# Antibody variants against a putative HNH homing endonuclease, one round at a time

Target, a putative HNH homing endonuclease from unclassified Caudoviricetes: MKKPKKMPAKTAVVAISIATGERVSYPTIRQCAELGGFEYSSVRNVLHGRQKSHAGFTFEALTPLRQKKPNGNIVKVAELRNKGLSNNEIAEKLGLKPSTIPFYACQATNMGLTDTYRRVQERLAIKNRITWQPPKI

Starting antibody, heavy and light variable domains, each chain numbered sequentially from its first residue: VH: QVQLQQSGAELVRPGASVTLSCKASGYTFDDFFLHWVKQTPVHGLEWIGTINLNYGLTAYNQKFKGKAILTAGKSSSTAYMELRSLTSEDSAVYYCTGGQDTPEYWGQGTLVTVSA VL: DVVMTQTPLSLPVSLGDQASISCRSSQSLLELNGNEYLHWYLQKPGQSPNLLIYKVSNRFSGVPDRFSGSGSGTDFTLKISRVEAEDLGVYFCSQDGTLPMTFGGGTKLEIK

A model of the two together, with the target as the first chain:
Amino acid sequence: MKKPKKMPAKTAVVAISIATGERVSYPTIRQCAELGGFEYSSVRNVLHGRQKSHAGFTFEALTPLRQKKPNGNIVKVAELRNKGLSNNEIAEKLGLKPSTIPFYACQATNMGLTDTYRRVQERLAIKNRITWQPPKI
Amino acid sequence: QVQLQQSGAELVRPGASVTLSCKASGYTFDDFFLHWVKQTPVHGLEWIGTINLNYGLTAYNQKFKGKAILTAGKSSSTAYMELRSLTSEDSAVYYCTGGQDTPEYWGQGTLVTVSA
Amino acid sequence: DVVMTQTPLSLPVSLGDQASISCRSSQSLLELNGNEYLHWYLQKPGQSPNLLIYKVSNRFSGVPDRFSGSGSGTDFTLKISRVEAEDLGVYFCSQDGTLPMTFGGGTKLEIK
Repeated sequence: MKKPKKMPAKTAVVAISIATGERVSYPTIRQCAELGGFEYSSVRNVLHGRQKSHAGFTFEALTPLRQKKPNGNIVKVAELRNKGLSNNEIAEKLGLKPSTIPFYACQATNMGLTDTYRRVQERLAIKNRITWQPPKI
Repeated sequence: QVQLQQSGAELVRPGASVTLSCKASGYTFDDFFLHWVKQTPVHGLEWIGTINLNYGLTAYNQKFKGKAILTAGKSSSTAYMELRSLTSEDSAVYYCTGGQDTPEYWGQGTLVTVSA
Repeated sequence: DVVMTQTPLSLPVSLGDQASISCRSSQSLLELNGNEYLHWYLQKPGQSPNLLIYKVSNRFSGVPDRFSGSGSGTDFTLKISRVEAEDLGVYFCSQDGTLPMTFGGGTKLEIK
């Protein structure tokens, strides 16, 4: 079976009948509960893995579930790394102490906001149809 | 404002391990980097390592890898340093220090004496 | 590792004298962001280090104006215009722009 198409950047939910395999999409968890006749808290519990099923259905989130916001420096470092900046260039741009940038970058990578410097550079090189080479230093 | 309160003096035997603590209060946890520093008459002040109290990420001085293990209890705002396989060379005063940017705040120090 | 070298190791003074302490780093401390993360601490007898000057020349809160820091690149100086009894102790320079954080060997300011 093919994976469902990616939905818009809102939280979207698919209710899946256990008995029939029928799939019904809703644009929000709230609308899944109200229009689908499900209990809001039970739908959330299934989506978060706290409950296996509800009312004969399972549920899948089509966009990331709402998460706690990361620290502002983590986000800023991630954005600049995604643009291809080195740790020293990030420290320069943000006015931050260079010795702290690796901590923010590591946490940003752990949270999926960015990747290692090397992997980002490789992706940018592919996008621009050039062959990346590591810096001499 | 910011206060770093360290655990009390330790007298330990060679080969044992000891865990020191440093409780931080009065700061924002998102930007506080906590450093451990060793002081001896022979070597002066030596950086052991750094821990970010919010996420538990660490960096170590290569000299102290395997000797020191840094952890943190986020809910208690407390940093811990375990010193392993103690020898007389580990006898020192150990400080925790930190701040938002510069190590502005220092704990009172913990004396560790390793004696047979 | 950035090696921090202080001179002198011991600095005997009379109260009221000017004192000058040198700190030299093995590589430039000037970062791309324009900052130099060079700091000065005083450790009075029986106490933990206390921050005096951060980023070369900025006095920390509550530090008297008789303390001043200067320098750039690899050469830094701490000056005390008129030494008072409470200024006695061991002075350390340090850098934390690059890990490992490193400290100078200290300068003991003491009475002649």

All structures and binding changes below are computed, from a model that scored predicted interfaces; none were measured.

## 1. Heavy-chain Asp31 to Gly, light-chain Asn33 to Gly

Binding was evaluated for heavy-chain Asp31 to Gly with light-chain Asn33 to Gly, which was predicted to hurt binding. The parent sequence, here the starting antibody, was kept. In it, Asp31 (CDR-H1) hydrogen-bonded to target Tyr104, while Asn33 (CDR-L1) packed against target Glu92 and hydrogen-bonded to the backbone of target Leu96. The model gave no reliable placement for the variant, so its new contacts are unknown. Glycine has no side chain to replace either set, which probably contributed.

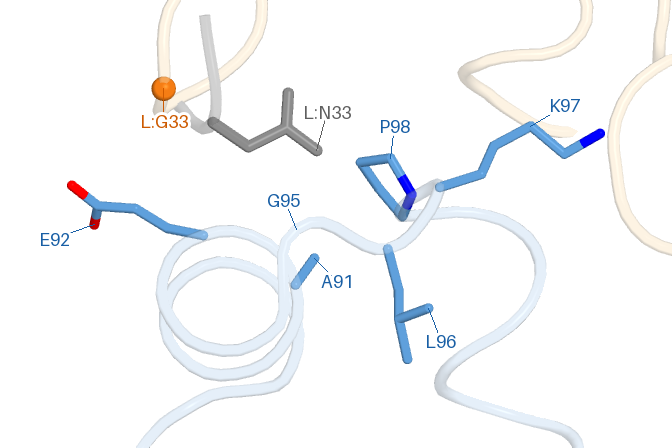
Light-chain Asn33 to Gly near target Glu92 and Leu96, with the old side chain in gray, the new residue in orange and the target in blue, laid onto the earlier pose. Throughout, dashed lines are the polar contacts of just the one model drawn; some don't hold up in repeat predictions, and the text doesn't count them.

## 2. Heavy-chain Asn52 to Arg, light-chain Tyr37 to His

In silico, heavy-chain Asn52 to Arg plus light-chain Tyr37 to His should lower affinity for the target by a wide margin. The parent sequence stayed in place. Asn52 (CDR-H2) had only grazed target Phe103, whereas Tyr37 (CDR-L1) lay against target Lys97 and Pro98. No trustworthy pose came back for the pair. One plausible reason is that histidine offers a smaller, more polar surface than tyrosine for covering those two residues, but the arginine could equally have done the damage.

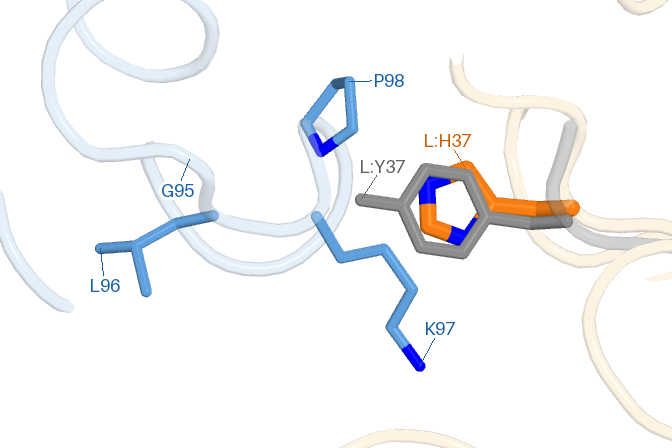
Light-chain Tyr37 to His beside target Lys97 and Pro98, laid onto the earlier pose.

## 3. Heavy-chain Tyr55 to Asn, heavy-chain Asp101 to Gly

Here's the takeaway for heavy-chain Tyr55 to Asn with heavy-chain Asp101 to Gly: predicted binding deteriorated sharply, and neither mutation was kept. Tyr55 (CDR-H2) had packed against target Ile74 and Gln107. Asp101 (CDR-H3) had used its backbone to hydrogen-bond with target Lys97. The variant's pose was too uncertain to read. Asparagine is small and polar, so it probably could not fill tyrosine's place against Ile74, though the two mutations were never separated.

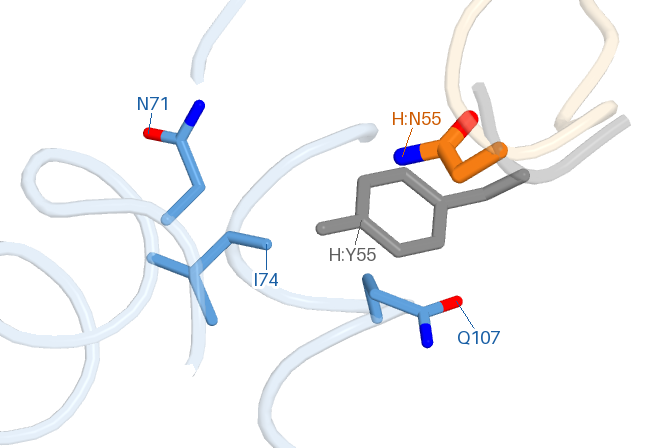
Heavy-chain Tyr55 to Asn near target Ile74 and Gln107, laid onto the earlier pose.

## 4. Heavy-chain Thr58 to Asp, light-chain Asp96 to Glu

Variant heavy-chain Thr58 to Asp plus light-chain Asp96 to Glu | predicted target affinity versus the parent sequence | lower. The parent sequence was retained. Thr58 (CDR-H2) had merely brushed target Phe103. Asp96 (CDR-L3) was busier: it formed a salt bridge with target Lys97, packed against it, and made a backbone hydrogen bond to target Ser99. Glutamate keeps the negative charge but is longer, which may have suited the site less well. With no dependable pose, that remains a guess.

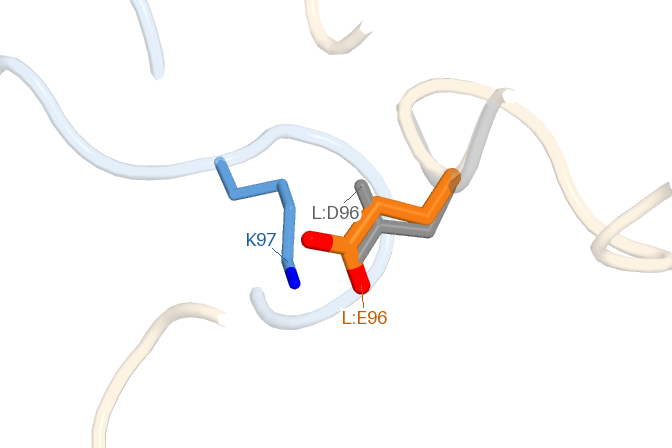
Light-chain Asp96 to Glu facing target Lys97, laid onto the earlier pose.

## 5. Heavy-chain Asn52 to Leu, light-chain Tyr37 to Trp

Binding was evaluated for heavy-chain Asn52 to Leu with light-chain Tyr37 to Trp, which was predicted to help binding by a large margin. Both mutations were carried forward into a new parent sequence. Leu52 now packed on target Phe103, which Asn52 had only grazed. Trp37 kept tyrosine's contacts with target Lys97 and Pro98 and added Leu96. Nearby, light-chain Asn33 switched its hydrogen bond from the backbone of Leu96 to that of Glu92, and heavy-chain Asp30 gained one to Asn71. The likely theme is more nonpolar surface against nonpolar target residues, but the credit can't be divided.

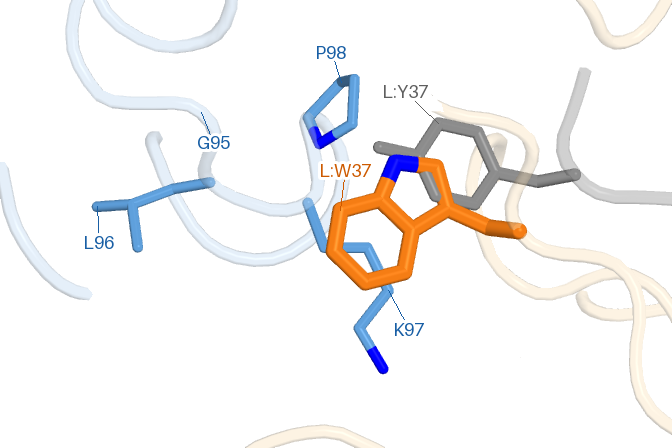
Light-chain Tyr37 to Trp against target Leu96, Lys97 and Pro98.

## 6. Heavy-chain Asn54 to Asp, light-chain Leu32 to Lys

In silico, heavy-chain Asn54 to Asp plus light-chain Leu32 to Lys should raise affinity for the target, so both joined the parent sequence. Asn54 (CDR-H2) had made no lasting contact; Asp54 sat against target Lys68. At light-chain 32 (CDR-L1), lysine packed on target Glu92 just as leucine had. Each mutation placed a charge beside its opposite, a reasonable explanation for the gain. The CDR-H1 edge also closed in: Tyr27 packed on Lys68, Thr28 paired backbone to backbone with Lys69, and the Asp30 side chain now bonded to the backbone of Asn71.

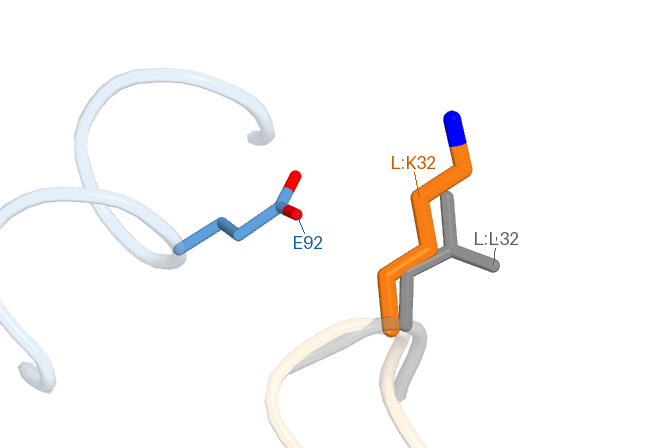
Light-chain Leu32 to Lys beside target Glu92, with the old binder laid onto the new pose.

## 7. Heavy-chain Tyr55 to Met, light-chain Asp96 to Glu

Here's the takeaway for heavy-chain Tyr55 to Met with light-chain Asp96 to Glu: predicted binding deteriorated sharply, and the parent sequence stood. Met55 still packed on target Gln107 but lost Ile74. Glu96 preserved everything Asp96 had done, including the salt bridge with target Lys97, so the listed contacts don't implicate it. The pose shifted, and the CDR-H1 contacts with Lys68, Lys69 and the Asn71 backbone vanished. Losing tyrosine's broad aromatic ring may have loosened the fit.

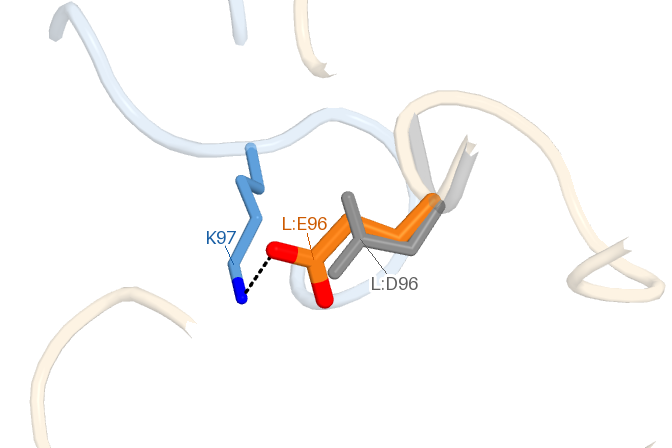
Light-chain Asp96 to Glu at target Lys97, with the old binder laid onto the new pose.

## 8. Heavy-chain Phe33 to Thr, heavy-chain Thr102 to Glu

Variant heavy-chain Phe33 to Thr plus heavy-chain Thr102 to Glu | predicted target affinity versus the parent sequence | much lower. Neither mutation was kept. Phe33 (CDR-H1) had packed on target Thr100, Phe103 and Tyr104; Thr33 reached only Tyr104. Thr102 (CDR-H3) had skimmed target Lys97, and Glu102 found no stable partner. Asp31 picked up contacts with Asn73 and Ile74 as the pose moved, but the CDR-H1 edge contacts were lost. Threonine is probably too small to replace phenylalanine's nonpolar bulk.

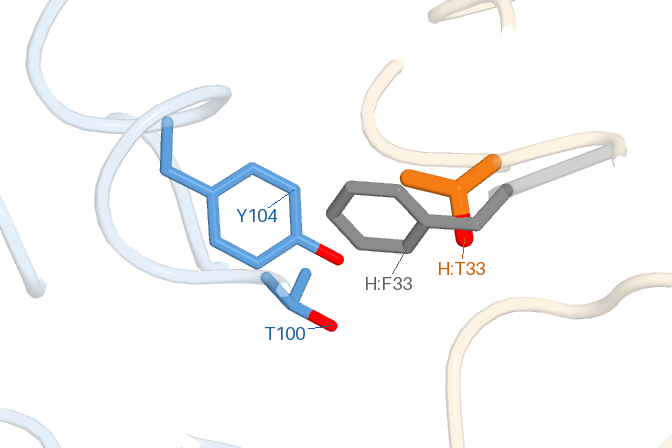
Heavy-chain Phe33 to Thr near target Thr100 and Tyr104, with the old binder laid onto the new pose.

## 9. Heavy-chain Asp31 to Ser, light-chain Val56 to Ile

Binding was evaluated for heavy-chain Asp31 to Ser with light-chain Val56 to Ile, which was predicted to hurt binding. The parent sequence was unchanged. There, Asp31 hydrogen-bonded to target Asn71, Asn73 and Tyr104; Ser31 held only the bond to Asn71. Light-chain residue 56 (CDR-L2) had no stable contact in either version. The CDR-H1 edge contacts went too as the pose shifted. The smaller, uncharged serine probably could not span the same polar patch.

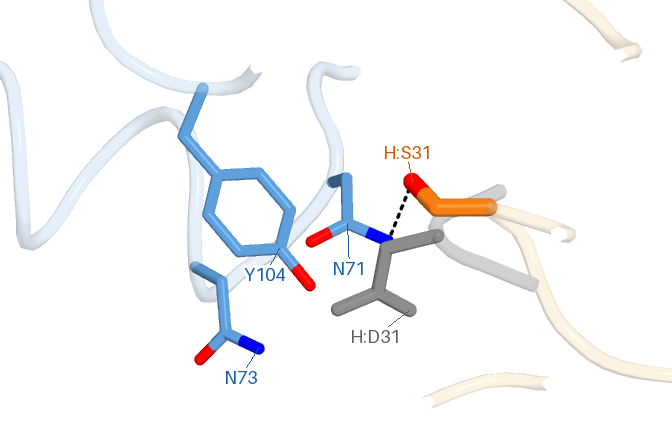
Heavy-chain Asp31 to Ser among target Asn71, Asn73 and Tyr104.

## 10. Heavy-chain Asp31 to Lys, light-chain Asn33 to Gln

In silico, heavy-chain Asp31 to Lys plus light-chain Asn33 to Gln should lower affinity for the target considerably. The parent sequence held. Lys31 only packed on target Asn71, with every hydrogen bond of Asp31 gone. Gln33 still touched target Glu92 but no longer bonded to its backbone. Heavy-chain Asp30 and Asp54 formed some new contacts, yet the earlier CDR-H1 edge was lost. Reversing the charge at 31, on a side of the target that carries Lys68 and Lys69, was likely unfavorable.

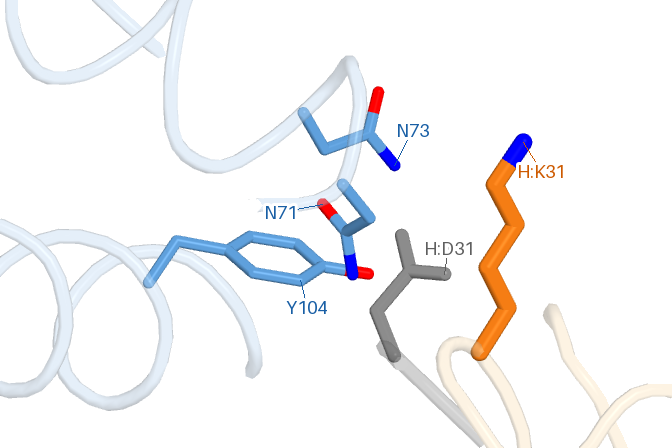
Heavy-chain Asp31 to Lys among target Asn71, Asn73 and Tyr104.

## 11. Heavy-chain Phe33 to Tyr, heavy-chain Asp101 to Ser

Here's the takeaway for heavy-chain Phe33 to Tyr with heavy-chain Asp101 to Ser: predicted binding deteriorated sharply, so both were dropped. Tyr33 packed on the same target residues as Phe33: Thr100, Phe103 and Tyr104. Ser101 kept the backbone hydrogen bond to target Lys97 but lost the salt bridge that Asp101 had made in the parent sequence. Losing that charge pair is the clearest visible difference, although an effect of tyrosine's added hydroxyl can't be excluded.

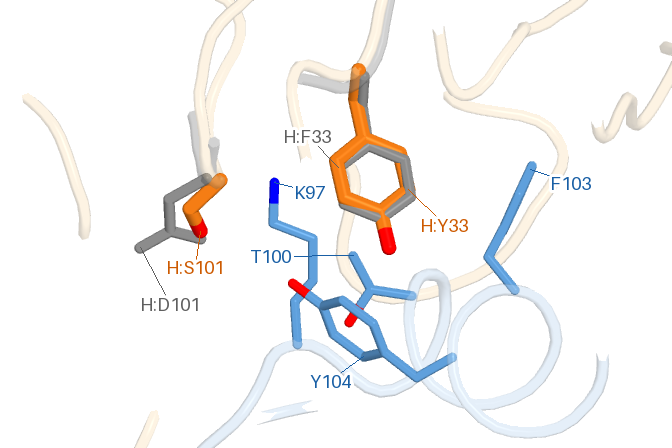
Heavy-chain Phe33 to Tyr and Asp101 to Ser near target Lys97, Thr100, Phe103 and Tyr104, with the old binder laid onto the new pose.

## 12. Heavy-chain Tyr27 to Gln, heavy-chain Ala59 to Leu

Variant heavy-chain Tyr27 to Gln plus heavy-chain Ala59 to Leu | predicted target affinity versus the parent sequence | much lower. The parent sequence remained. Tyr27 (CDR-H1) had packed on target Lys68 and bonded to it through its backbone; Gln27 did neither. Leu59 (CDR-H2) kept Ala59's contact with target Phe103 and added Pro102. The pose shifted all the same, and neighboring CDR-H1 contacts disappeared. Leucine's extra bulk may have forced that shift, or the loss of Tyr27 may have; this pair can't say which.

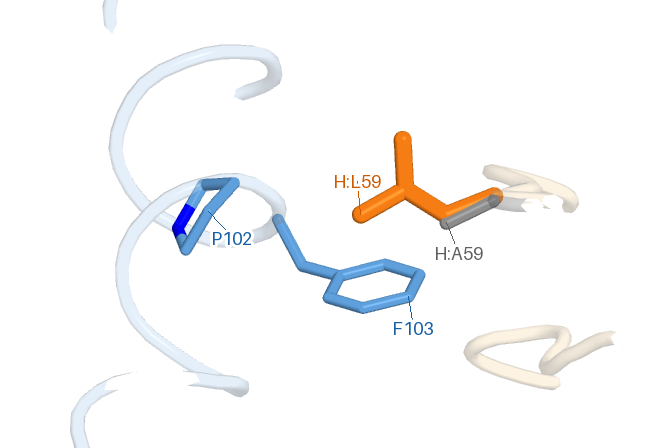
Heavy-chain Ala59 to Leu against target Pro102 and Phe103, with the old binder laid onto the new pose.

## 13. Light-chain Asn33 to Thr, light-chain Leu99 to Asp

Binding was evaluated for light-chain Asn33 to Thr with light-chain Leu99 to Asp, which was predicted to hurt binding. Neither was carried forward. Thr33 still packed on target Glu92 but lost the hydrogen bond to its backbone. Leu99 (CDR-L3) had packed on target Ser99, and Asp99 made only fleeting contact there. The backbone pairing between light-chain Gly97 and target Ser99 disappeared as well. Swapping a nonpolar leucine for a charged residue probably weakened this corner.

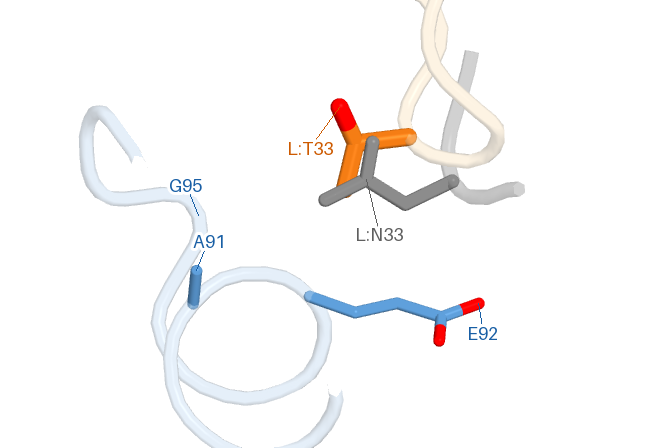
Light-chain Asn33 to Thr near target Ala91, Glu92 and Gly95.

## 14. Heavy-chain Phe33 to Arg, heavy-chain Leu53 to Phe

In silico, heavy-chain Phe33 to Arg plus heavy-chain Leu53 to Phe should lower affinity for the target by a wide margin. The parent sequence was kept. Arg33 packed on target Thr100, Phe103 and Tyr104, as phenylalanine had, and even gained a hydrogen bond to Thr100. It also brought a positive charge close to target Lys97, and that repulsion likely cost more than the bond returned. Residue 53 (CDR-H2) had no stable contact before or after. The pose shifted, and the CDR-H1 edge contacts were lost.

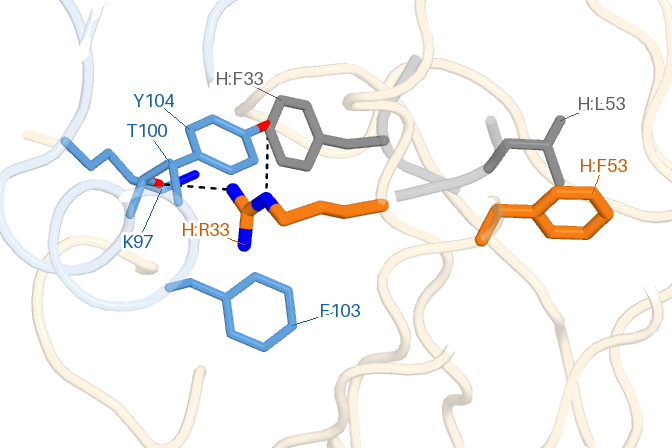
Heavy-chain Phe33 to Arg and Leu53 to Phe near target Lys97, Thr100, Phe103 and Tyr104.

## 15. Heavy-chain Asp31 to Asn, heavy-chain Leu57 to Gln

Here's the takeaway for heavy-chain Asp31 to Asn with heavy-chain Leu57 to Gln: predicted binding deteriorated, and the parent sequence stayed. Asn31 merely brushed target Asn71, Asn73 and Tyr104, where Asp31 had formed hydrogen bonds. Gln57 (CDR-H2) still packed on target Phe103, Cys106 and Gln107 and gained a hydrogen bond to Gln107. Asparagine matches aspartate closely in size, so the missing charge may have mattered at 31, though glutamine's polarity beside Phe103 could also have contributed.

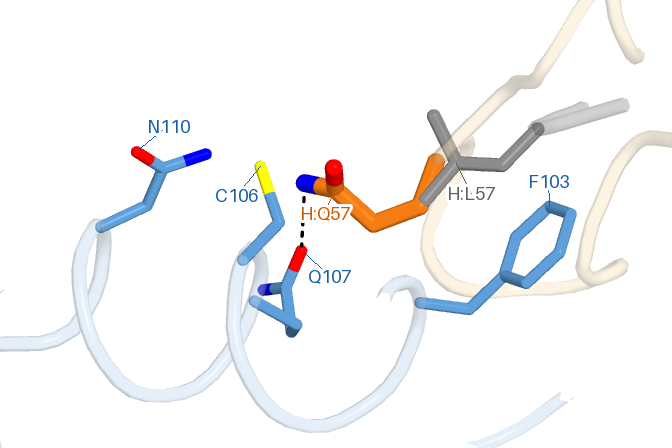
Heavy-chain Leu57 to Gln near target Phe103, Cys106 and Gln107.

## 16. Heavy-chain Asp31 to Asn, light-chain Trp37 to Tyr

Variant heavy-chain Asp31 to Asn plus light-chain Trp37 to Tyr | predicted target affinity versus the parent sequence | much lower. Both mutations were rejected. Asn31 this time kept target Tyr104 but lost Asn71 and Asn73. Tyr37 gained a hydrogen bond to the backbone of target Lys97, yet gave up packing on Leu96. Tryptophan's larger nonpolar surface was probably worth more than that bond. The CDR-H1 edge contacts were lost again.

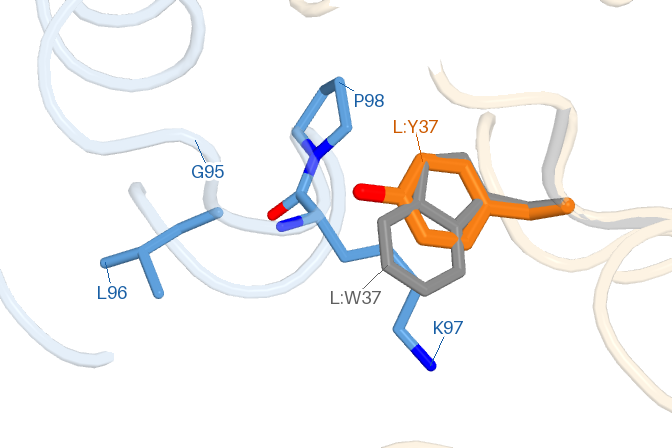
Light-chain Trp37 to Tyr near target Leu96, Lys97 and Pro98, with the old binder laid onto the new pose.

## What this target wants from a binder

The best design overall was the parent sequence set in round 6, with heavy-chain Asn52 to Leu and Asn54 to Asp and light-chain Leu32 to Lys and Tyr37 to Trp. It was predicted to bind far better than the starting antibody: VH: QVQLQQSGAELVRPGASVTLSCKASGYTFDDFFLHWVKQTPVHGLEWIGTILLDYGLTAYNQKFKGKAILTAGKSSSTAYMELRSLTSEDSAVYYCTGGQDTPEYWGQGTLVTVSA VL: DVVMTQTPLSLPVSLGDQASISCRSSQSLLEKNGNEWLHWYLQKPGQSPNLLIYKVSNRFSGVPDRFSGSGSGTDFTLKISRVEAEDLGVYFCSQDGTLPMTFGGGTKLEIK

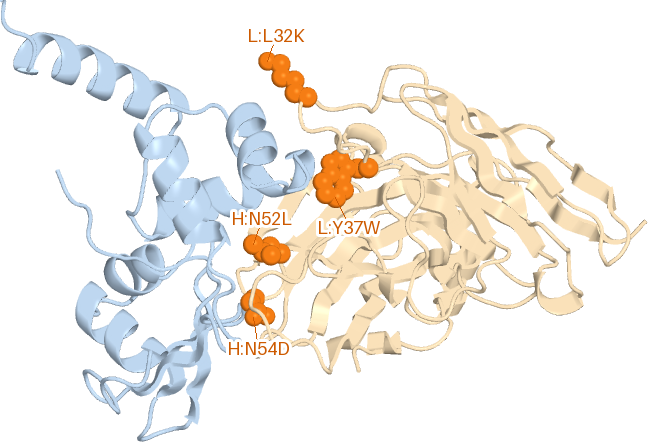
The whole final complex, with the target in pale blue, the binder in pale orange and the side chains that differ from the start as orange spheres.

The predictions favored nonpolar and aromatic side chains around target Phe103 and the Leu96 to Pro98 stretch. Heavy-chain 33 did best as phenylalanine: threonine, tyrosine and arginine all came with large losses. Light-chain 37 did best as tryptophan, and heavy-chain 52 as leucine. Heavy-chain Tyr55, against Ile74 and Gln107, was better left alone.

The target's lysines favored acidic partners: heavy-chain Asp54 near Lys68, and heavy-chain Asp101 and light-chain Asp96 at Lys97. Glutamate at light-chain 96 came with losses twice, even when the salt bridge survived. Light-chain Lys32 suited Glu92.

Heavy-chain 31 wanted aspartate, since glycine, serine, lysine and asparagine all accompanied weaker predicted binding. Light-chain 33 wanted asparagine, over glycine, glutamine and threonine.

The things to avoid were added positive charge near the lysines, small or polar replacements for the large packing residues, and changes that disturb the CDR-H1 edge along Lys68 to Asn71. Every round changed two residues at once, so these remain patterns rather than isolated effects.